The target is a STAS domain-containing protein from Streptomyces.

Target sequence: MHSFPDHTFSLATSTDSAGDVSITITGDLDYDTSDELLATAERQLERRPAPRHLRLDCARLAGCDSAGLSILLMIRRRADVTGTRLHLDNRPAALERVLGITGTLAHFTDAPAPERPAPEQPAPGQP

Starting minibinder sequence: PSEEAREQLEERASYFLYFIDGFKKFLKKRPGDKEHIEGMKELAVYFLKNYLKLADENGFPPEEIKEFFEELKKRAPEELKEIVEEVEREN

In silico complex, binder last:
């Protein structure tokens, strides 16, 4: 299944006043485009403080193959490390079908990211 | 098992065989991209467990399932074969 075989992939990032991040995905998420999404998500997750919510707006996602889906799982793992809850918003029917076939839908919709309390602080000023 | 359940199981089997081909392509083009490779291995576990869950819930013969896993082990590259074997042992 395909809609845009060309290079019409793009990402748009926005941050709200609470520091929550939304990344809007346009085009195909596949072998050729997955690195850009991963890098963009990682930059947001490395913010200090890390966002509480990272939303991937999938309304304009044209396609998602196995490489694309694996990158979504990687982003989910990275968000867990920072205590960020990942959301896949506005999922098109084709994405929902792939998530169902692979058994990953519940992983992205039901299981919240583990809470990460403030890191344990070492004694001030001393190693 | 119902005709609907068989269609669903065959669809999952077909997607996983297609996934193996995509995984081989990824390995050839980006053998050093260990994060993506690990992500695809994780996806393989989800696929296989989802396949086994459907087969169990619908009472598919264990020998049919075993035949599919033998086919997977023949087709899978070494990086996936260990995953296939591990999931098989757990079920």
């Amino acid at each position: 299944m395909h809609s845009f075989p060309d290079h019409t992939f793009s990402l748009a990032t926005s941050t709200d006043s609470a520091g929550d991040v939304s990344i809007t995905i346009t085009g195909d998420l596949d072998y050729d485009t997955s690195d850009e999404l991963l890098a963009t998500a990682e930059r947001q997750l490395e913010r200090r403080p890390a966002p509480r919510h990272l939303r991937l707006d999938c309304a304009r996602l044209a396609g998602c193959d196995s490489a694309g889906l694996s990158i979504l799982l990687m982003i989910r793992r990275r968000a867990d490390v920072t205590g960020t809850r990942l959301h896949l918003d506005n999922r098109p029917a084709a994405l929902e079908r792939v998530l169902g076939i692979t058994g990953t839908l519940a992983h992205f919709t039901d299981a919240p990211a583990p809470e990460r309390p403030a890191p344990e602080q070492p004694a001030p000023g001393q190693p | 098992p119902s005709e609907e359940a068989r269609e669903q199981l065959e669809e999952r089997a077909s997607y996983f065989l297609y996934f193996i081909d995509g995984f081989k392509k990824f390995l050839k083009k980006r053998p050093g991209d260990k994060e993506h490779i690990e992500g695809m291995k994780e996806l393989a576990v989800y696929f296989l467990k989802n396949y086994l869950k459907l087969a169990d819930e619908n009472g598919f013969p264990p020998e049919e399932i075993k035949e599919f896993f033998e086919e997977l082990k023949k087709r899978a590259p070494e990086e996936l074969k260990e995953i296939v074997e591990e999931v098989e042992r757990e079920n």

Every structure and every effect on binding described here is predicted by computation, not measured.

What happens when L43M is made in the binder's second helix?

Prediction: Binding is expected to be reduced. L43 rests against target S66, L69, L73 and T102; methionine keeps the last three but trades S66 for T104. Branched leucine may fit this largely nonpolar patch better than a flexible chain does. The starting sequence remains the working design.

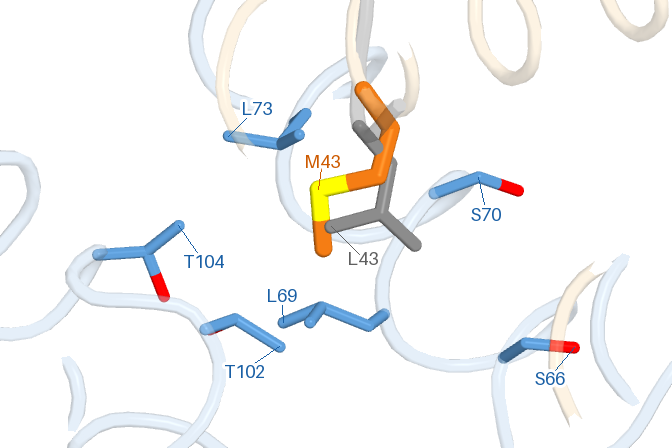
L43M, with the old side chain in gray, the new one in orange, and target residues including S66, L69, L73 and T102 in blue. Dashes in these pictures mark polar contacts in a single prediction; the text follows the consensus of the predictions, so the two can differ.

How does an aromatic ring fare at the same position, with L43F?

Prediction: The edit is predicted to be severely damaging. Leucine has a defined place beside target L69 and L73, whereas phenylalanine cannot be placed reliably. The ring may be too bulky for the site, and L43 stays.

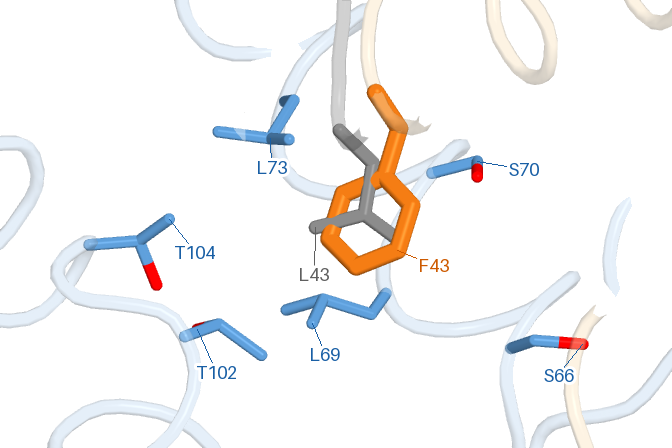
L43F beside target L69, L73 and T102.

What does F19Q do in the binder's first helix?

Prediction: Predicted affinity is lower. Both side chains touch target S66, but with glutamine present, binder M40 loses its own contact with that serine. The ring may help organize nearby packing in a way the polar amide cannot. F19 is retained.

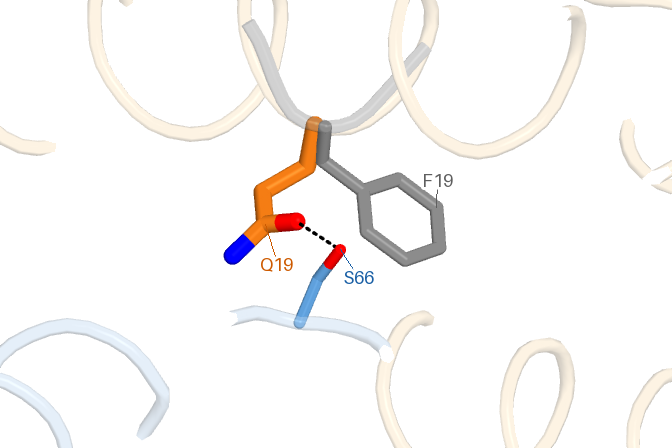
F19Q beside target S66.

What follows from Y15F/F60Y, in the binder's first helix and a loop?

Prediction: The predicted effect is negative, and neither edit is kept. Without its hydroxyl, binder residue 15 gives up a hydrogen bond to target R97, while keeping I101 and adding V98 and T102 as neighbors. Binder N50 also loses its hydrogen bond to the target's I101 backbone. Binder position 60 has no lasting target contact in either form, though it could matter indirectly.

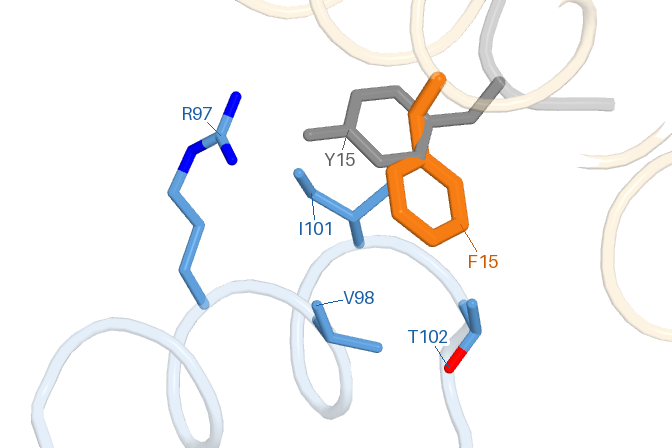
Y15F with target R97, V98, I101 and T102.

And if the second edit lies in the binder's third helix, as in Y15F/F68L?

Prediction: This pair is predicted to impair binding and is set aside. F15 lies against target V98 and I101 without the R97 hydrogen bond, and neither F68 nor L68 of the binder consistently reaches the target. The shared Y15F is a plausible cause of both setbacks, but neither design isolates it.

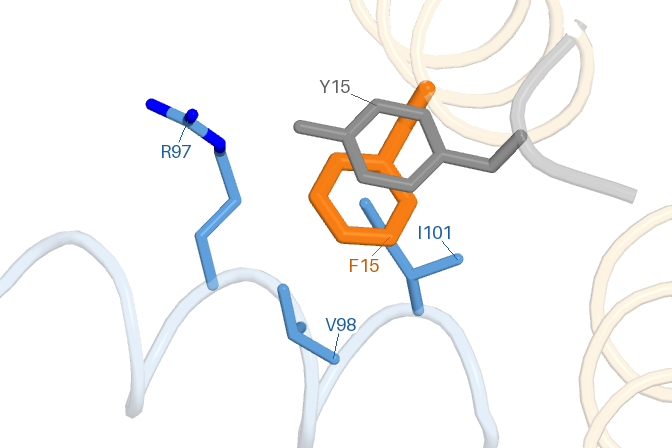
Y15F with target R97, V98 and I101.

How does the second helix respond to Y46L/N50Q?

Prediction: Predicted binding is reduced, so the pair is dropped. L46 still touches target T104 and H107, but loses tyrosine's contact with L73 and hydrogen bond to H107. Binder N50 hydrogen-bonds to the target backbone at G100 and I101, whereas the longer glutamine merely rests against G103.

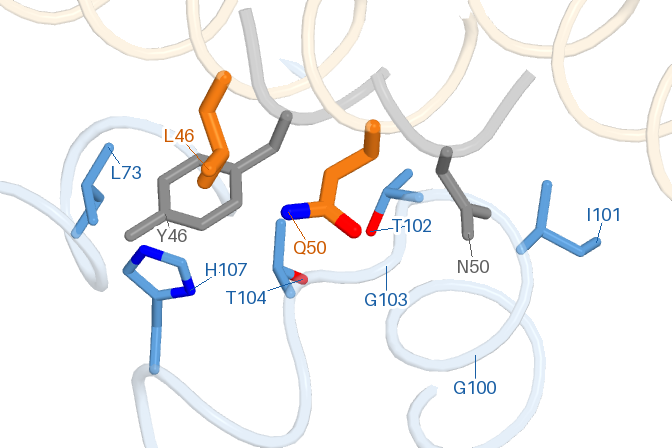
Y46L/N50Q with target L73, G100 through T104, and H107.

What does Y46L do alone?

Prediction: It is predicted to be tolerated, without a gain that would change the working design. Leucine retains only target H107 as a partner, while binder Y15 and L43 pick up target T102 and S70, respectively. This points to N50Q as the likely liability in the previous pair.

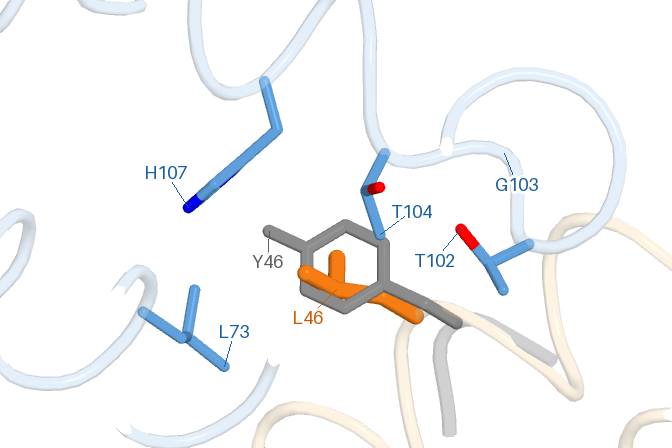
Y46L near target L73, T104 and H107.

What comes of editing the first two helices together, with K29L/Y46F?

Prediction: Predicted affinity is much higher, and this becomes the working design. L29 lies against target Y31, as lysine did. F46 keeps the ring's contacts with target L73, T104 and H107 without the hydrogen bond, and binder H36 gains hydrogen bonds to target S70 and the A67 backbone. Both edits remove polar groups that may be costly to bury, but their contributions cannot be separated here.

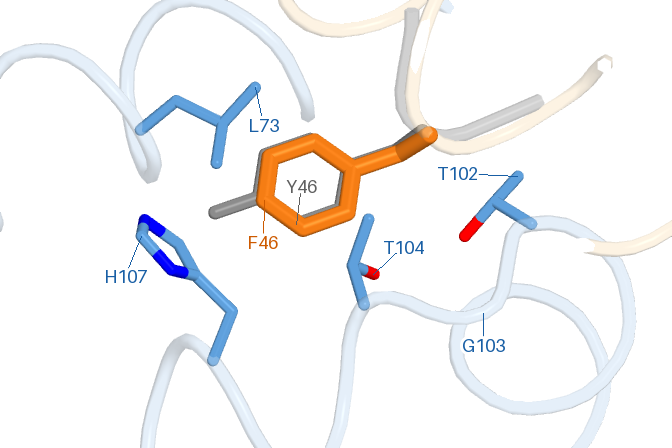
Y46F near target L73, T104 and H107.

How does L43F fare in this new background?

Prediction: The predicted effect is strongly negative. Leucine's packing against target L69, L73 and T102 again gives way to an uncertain placement, which supports the idea of limited room. L43 stays.

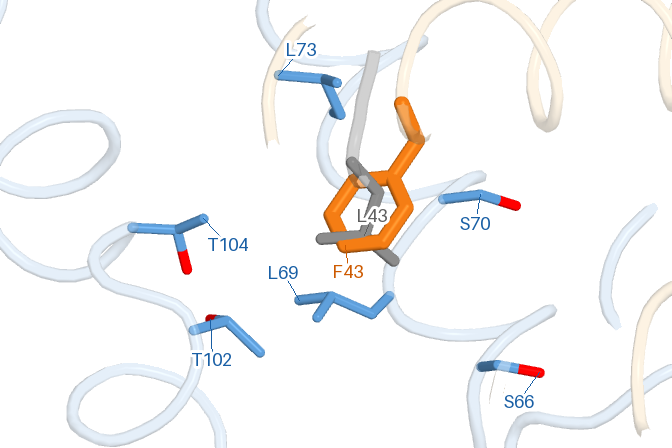
L43F among target S66, L69, L73 and T102.

What does adding a methyl group to the second helix, through G39A, do?

Prediction: The edit is predicted to be advantageous and joins the working design. Glycine only grazes target S70 and L73, whereas alanine settles against S70 and M74. Filling a small gap and favoring the helix may outweigh the losses elsewhere: binder Y15 leaves target V98, and binder H36 and M40 lose their interactions with target S70.

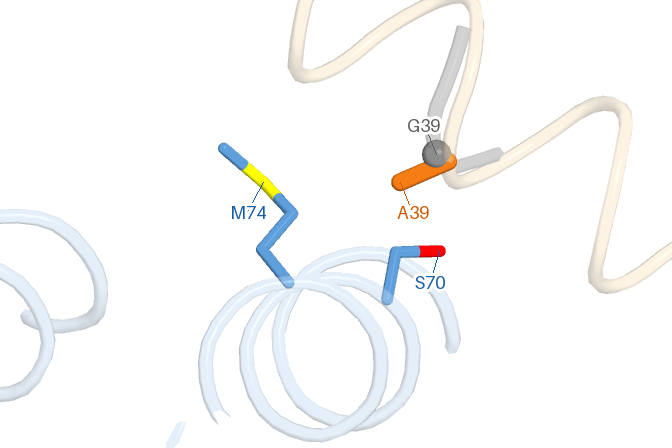
G39A beside target S70 and M74.

What if F46T puts a small polar side chain in the second helix?

Prediction: Predicted binding is reduced, and F46 remains. Threonine keeps target T104 and hydrogen-bonds to H107. Despite some gains elsewhere, binder L43 loses target S66 and T102, and binder F47 loses its backbone hydrogen bond with T102. The edit seems to unsettle its neighbors along the helix.

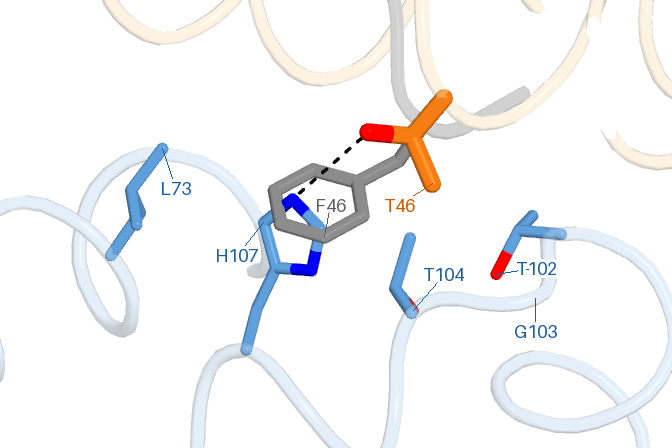
F46T near target T102, T104 and H107.

What is the effect of E11H/L43M, spanning the first two helices?

Prediction: The pair is predicted to impair binding greatly and is discarded. E11 forms a salt bridge with target R97 and touches I101; histidine, lacking the negative charge, holds neither. M43 exchanges target S66 and T102 for T104. Since L43M alone was less harmful in the starting design, the lost charge pair probably adds to the cost.

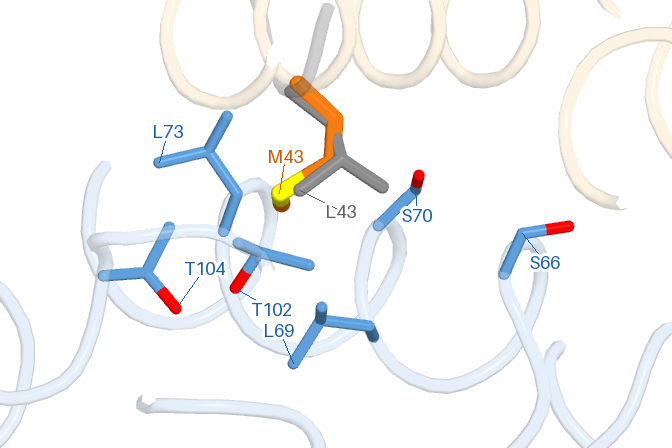
L43M among target S66, L69, L73, T102 and T104.

How does the binder take H36G/E42L in its second helix?

Prediction: Predicted affinity is far lower, so both edits are left out. H36 hydrogen-bonds to the target's A67 backbone and nestles against A67, I71 and M74, while glycine scarcely reaches M74. L42 loses glutamate's salt bridge with target R77 and its contact with L73. Either loss could matter, as could glycine's tendency to loosen a helix.

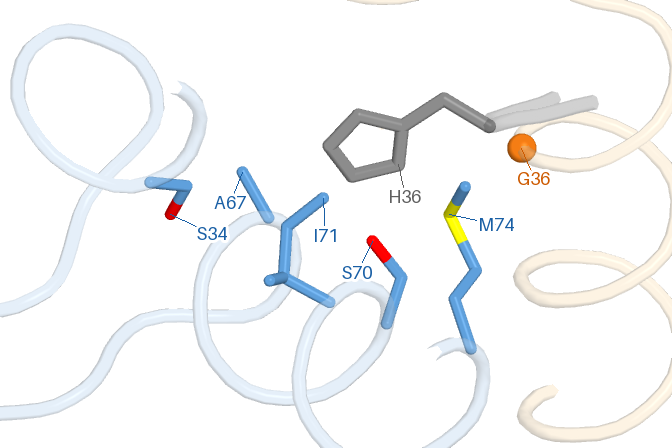
H36G near target A67, I71 and M74.

Further along that helix, what does F46L/N50K do?

Prediction: Predicted binding is sharply reduced, and the working design stands. L46 keeps target H107 but loses T104. K50 touches only target G103, without asparagine's hydrogen bonds to the backbone, and binder L43 loses target S66 and T102. Leucine was tolerated at position 46 earlier, making N50K the likelier cause.

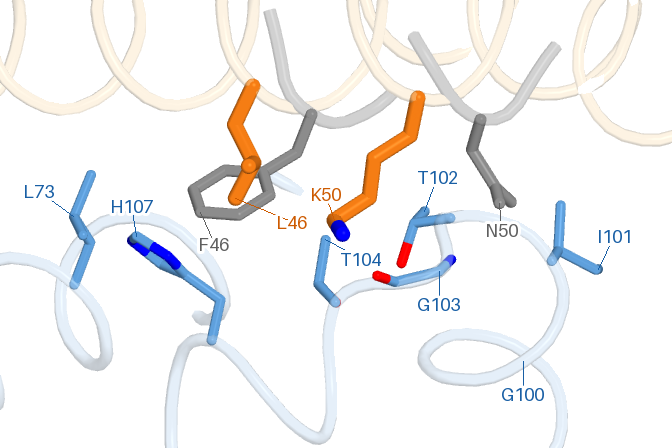
F46L/N50K with target G100 through T104 and H107.

What happens with the single edit H36L?

Prediction: It is predicted to be damaging, and H36 stays. Leucine touches target M74 but loses I71 and A67, including the backbone hydrogen bond. This site appears to suit a ring that can both pack and hydrogen-bond.

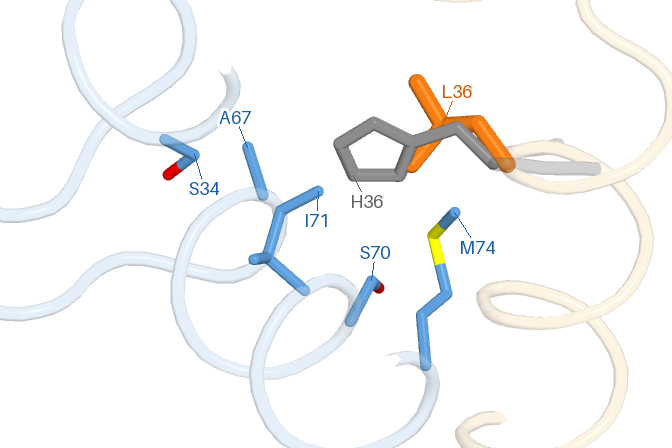
H36L near target A67, S70, I71 and M74.

What if L29K restores the binder's original lysine?

Prediction: Predicted binding is essentially unchanged, and L29 is kept. Lysine only brushes target Y31, where leucine sits more closely, while binder R12 gains contact with target I101 and binder H36 hydrogen-bonds to target S70. Leucine therefore seems dispensable in this background.

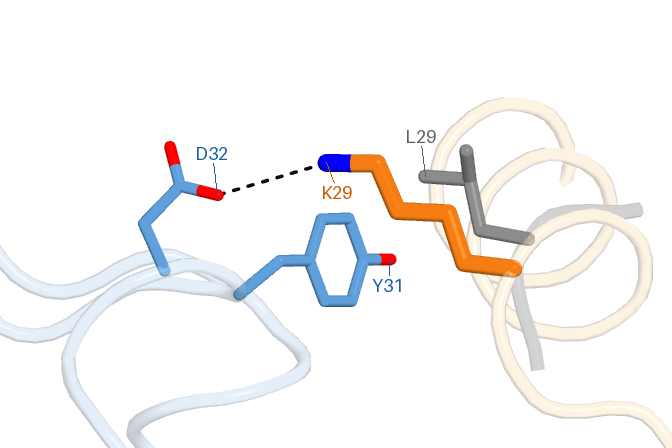
L29K beside target Y31 and D32.

What does removing a ring from the second helix, with F47A, do?

Prediction: The predicted effect is positive, and A47 enters the working design. Alanine loses target I101 but keeps the packing and backbone-to-backbone hydrogen bond with T102. Binder R12 and Y15 now reach target I101 and V98, respectively, so the smaller side chain may let the first helix settle closer.

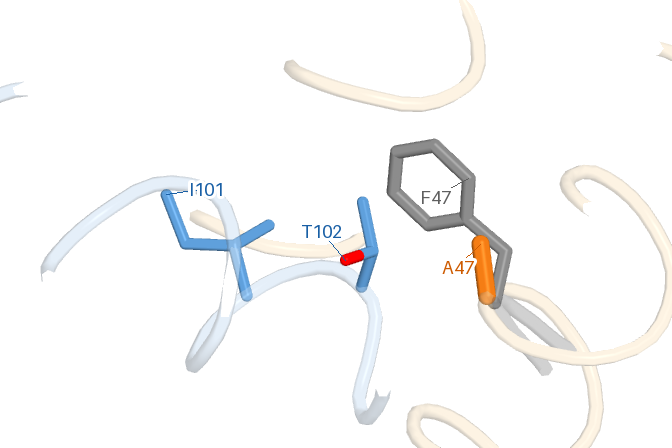
F47A beside target I101 and T102.

What if F46Y returns the hydroxyl to binder position 46?

Prediction: The edit is predicted to be tolerated, with no clear benefit, so F46 stays. Tyrosine gains a hydrogen bond to target H107 but loses L73, and binder Y15 loses target V98. Each half of K29L/Y46F has now been reversed with little effect, albeit in later backgrounds, so the contacts leave that pair's large gain unexplained.

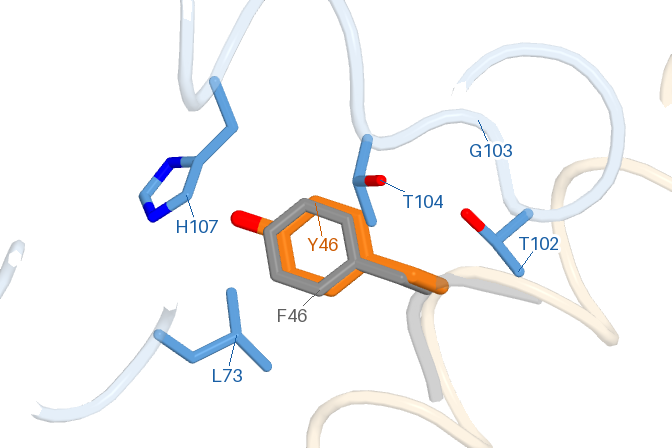
F46Y near target L73, T104 and H107.

The best design overall carries K29L/G39A/Y46F/F47A. Its interface is modelled with confidence, and its predicted binding is much improved over the start.

Final sequence: PSEEAREQLEERASYFLYFIDGFKKFLKLRPGDKEHIEAMKELAVFALKNYLKLADENGFPPEEIKEFFEELKKRAPEELKEIVEEVEREN

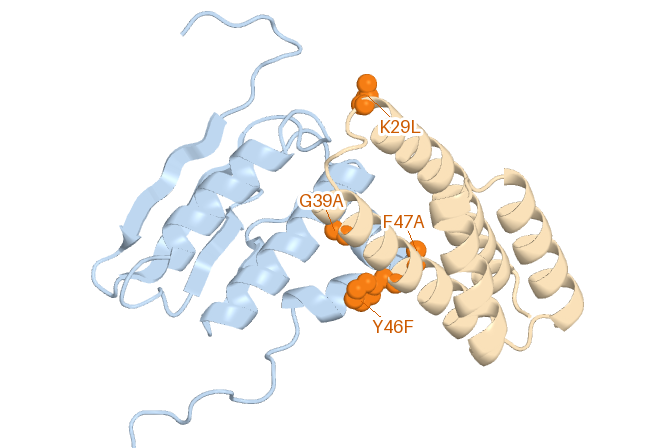
The final complex, with the target in pale blue, the binder in pale orange and the side chains changed by K29L/G39A/Y46F/F47A as orange spheres.

For this target, the predictions favor a binder whose second helix carries closely fitted side chains. Leucine at 43 suits the patch around target L69, L73 and T102. Alanine is preferred to glycine at 39, against target S70 and M74, and to phenylalanine at 47, where the hydrogen bond comes from the backbone. Binder H36 and N50 supply polar groups that reach the target backbone at A67 and at G100 and I101, respectively. Position 46, beside target H107, accepts phenylalanine or tyrosine, and leucine in the starting background.

On the first helix, the predictions favor F19 against target S66 and allow either leucine or lysine at 29. They also support keeping binder E11 near target R97, Y15 near target I101 and the second helix's E42 near target L73, though that evidence comes only from paired edits. They argue against methionine and especially phenylalanine at 43, glutamine at 19, threonine at 46, and replacements at 36 or 50 that give up hydrogen bonds to the target backbone.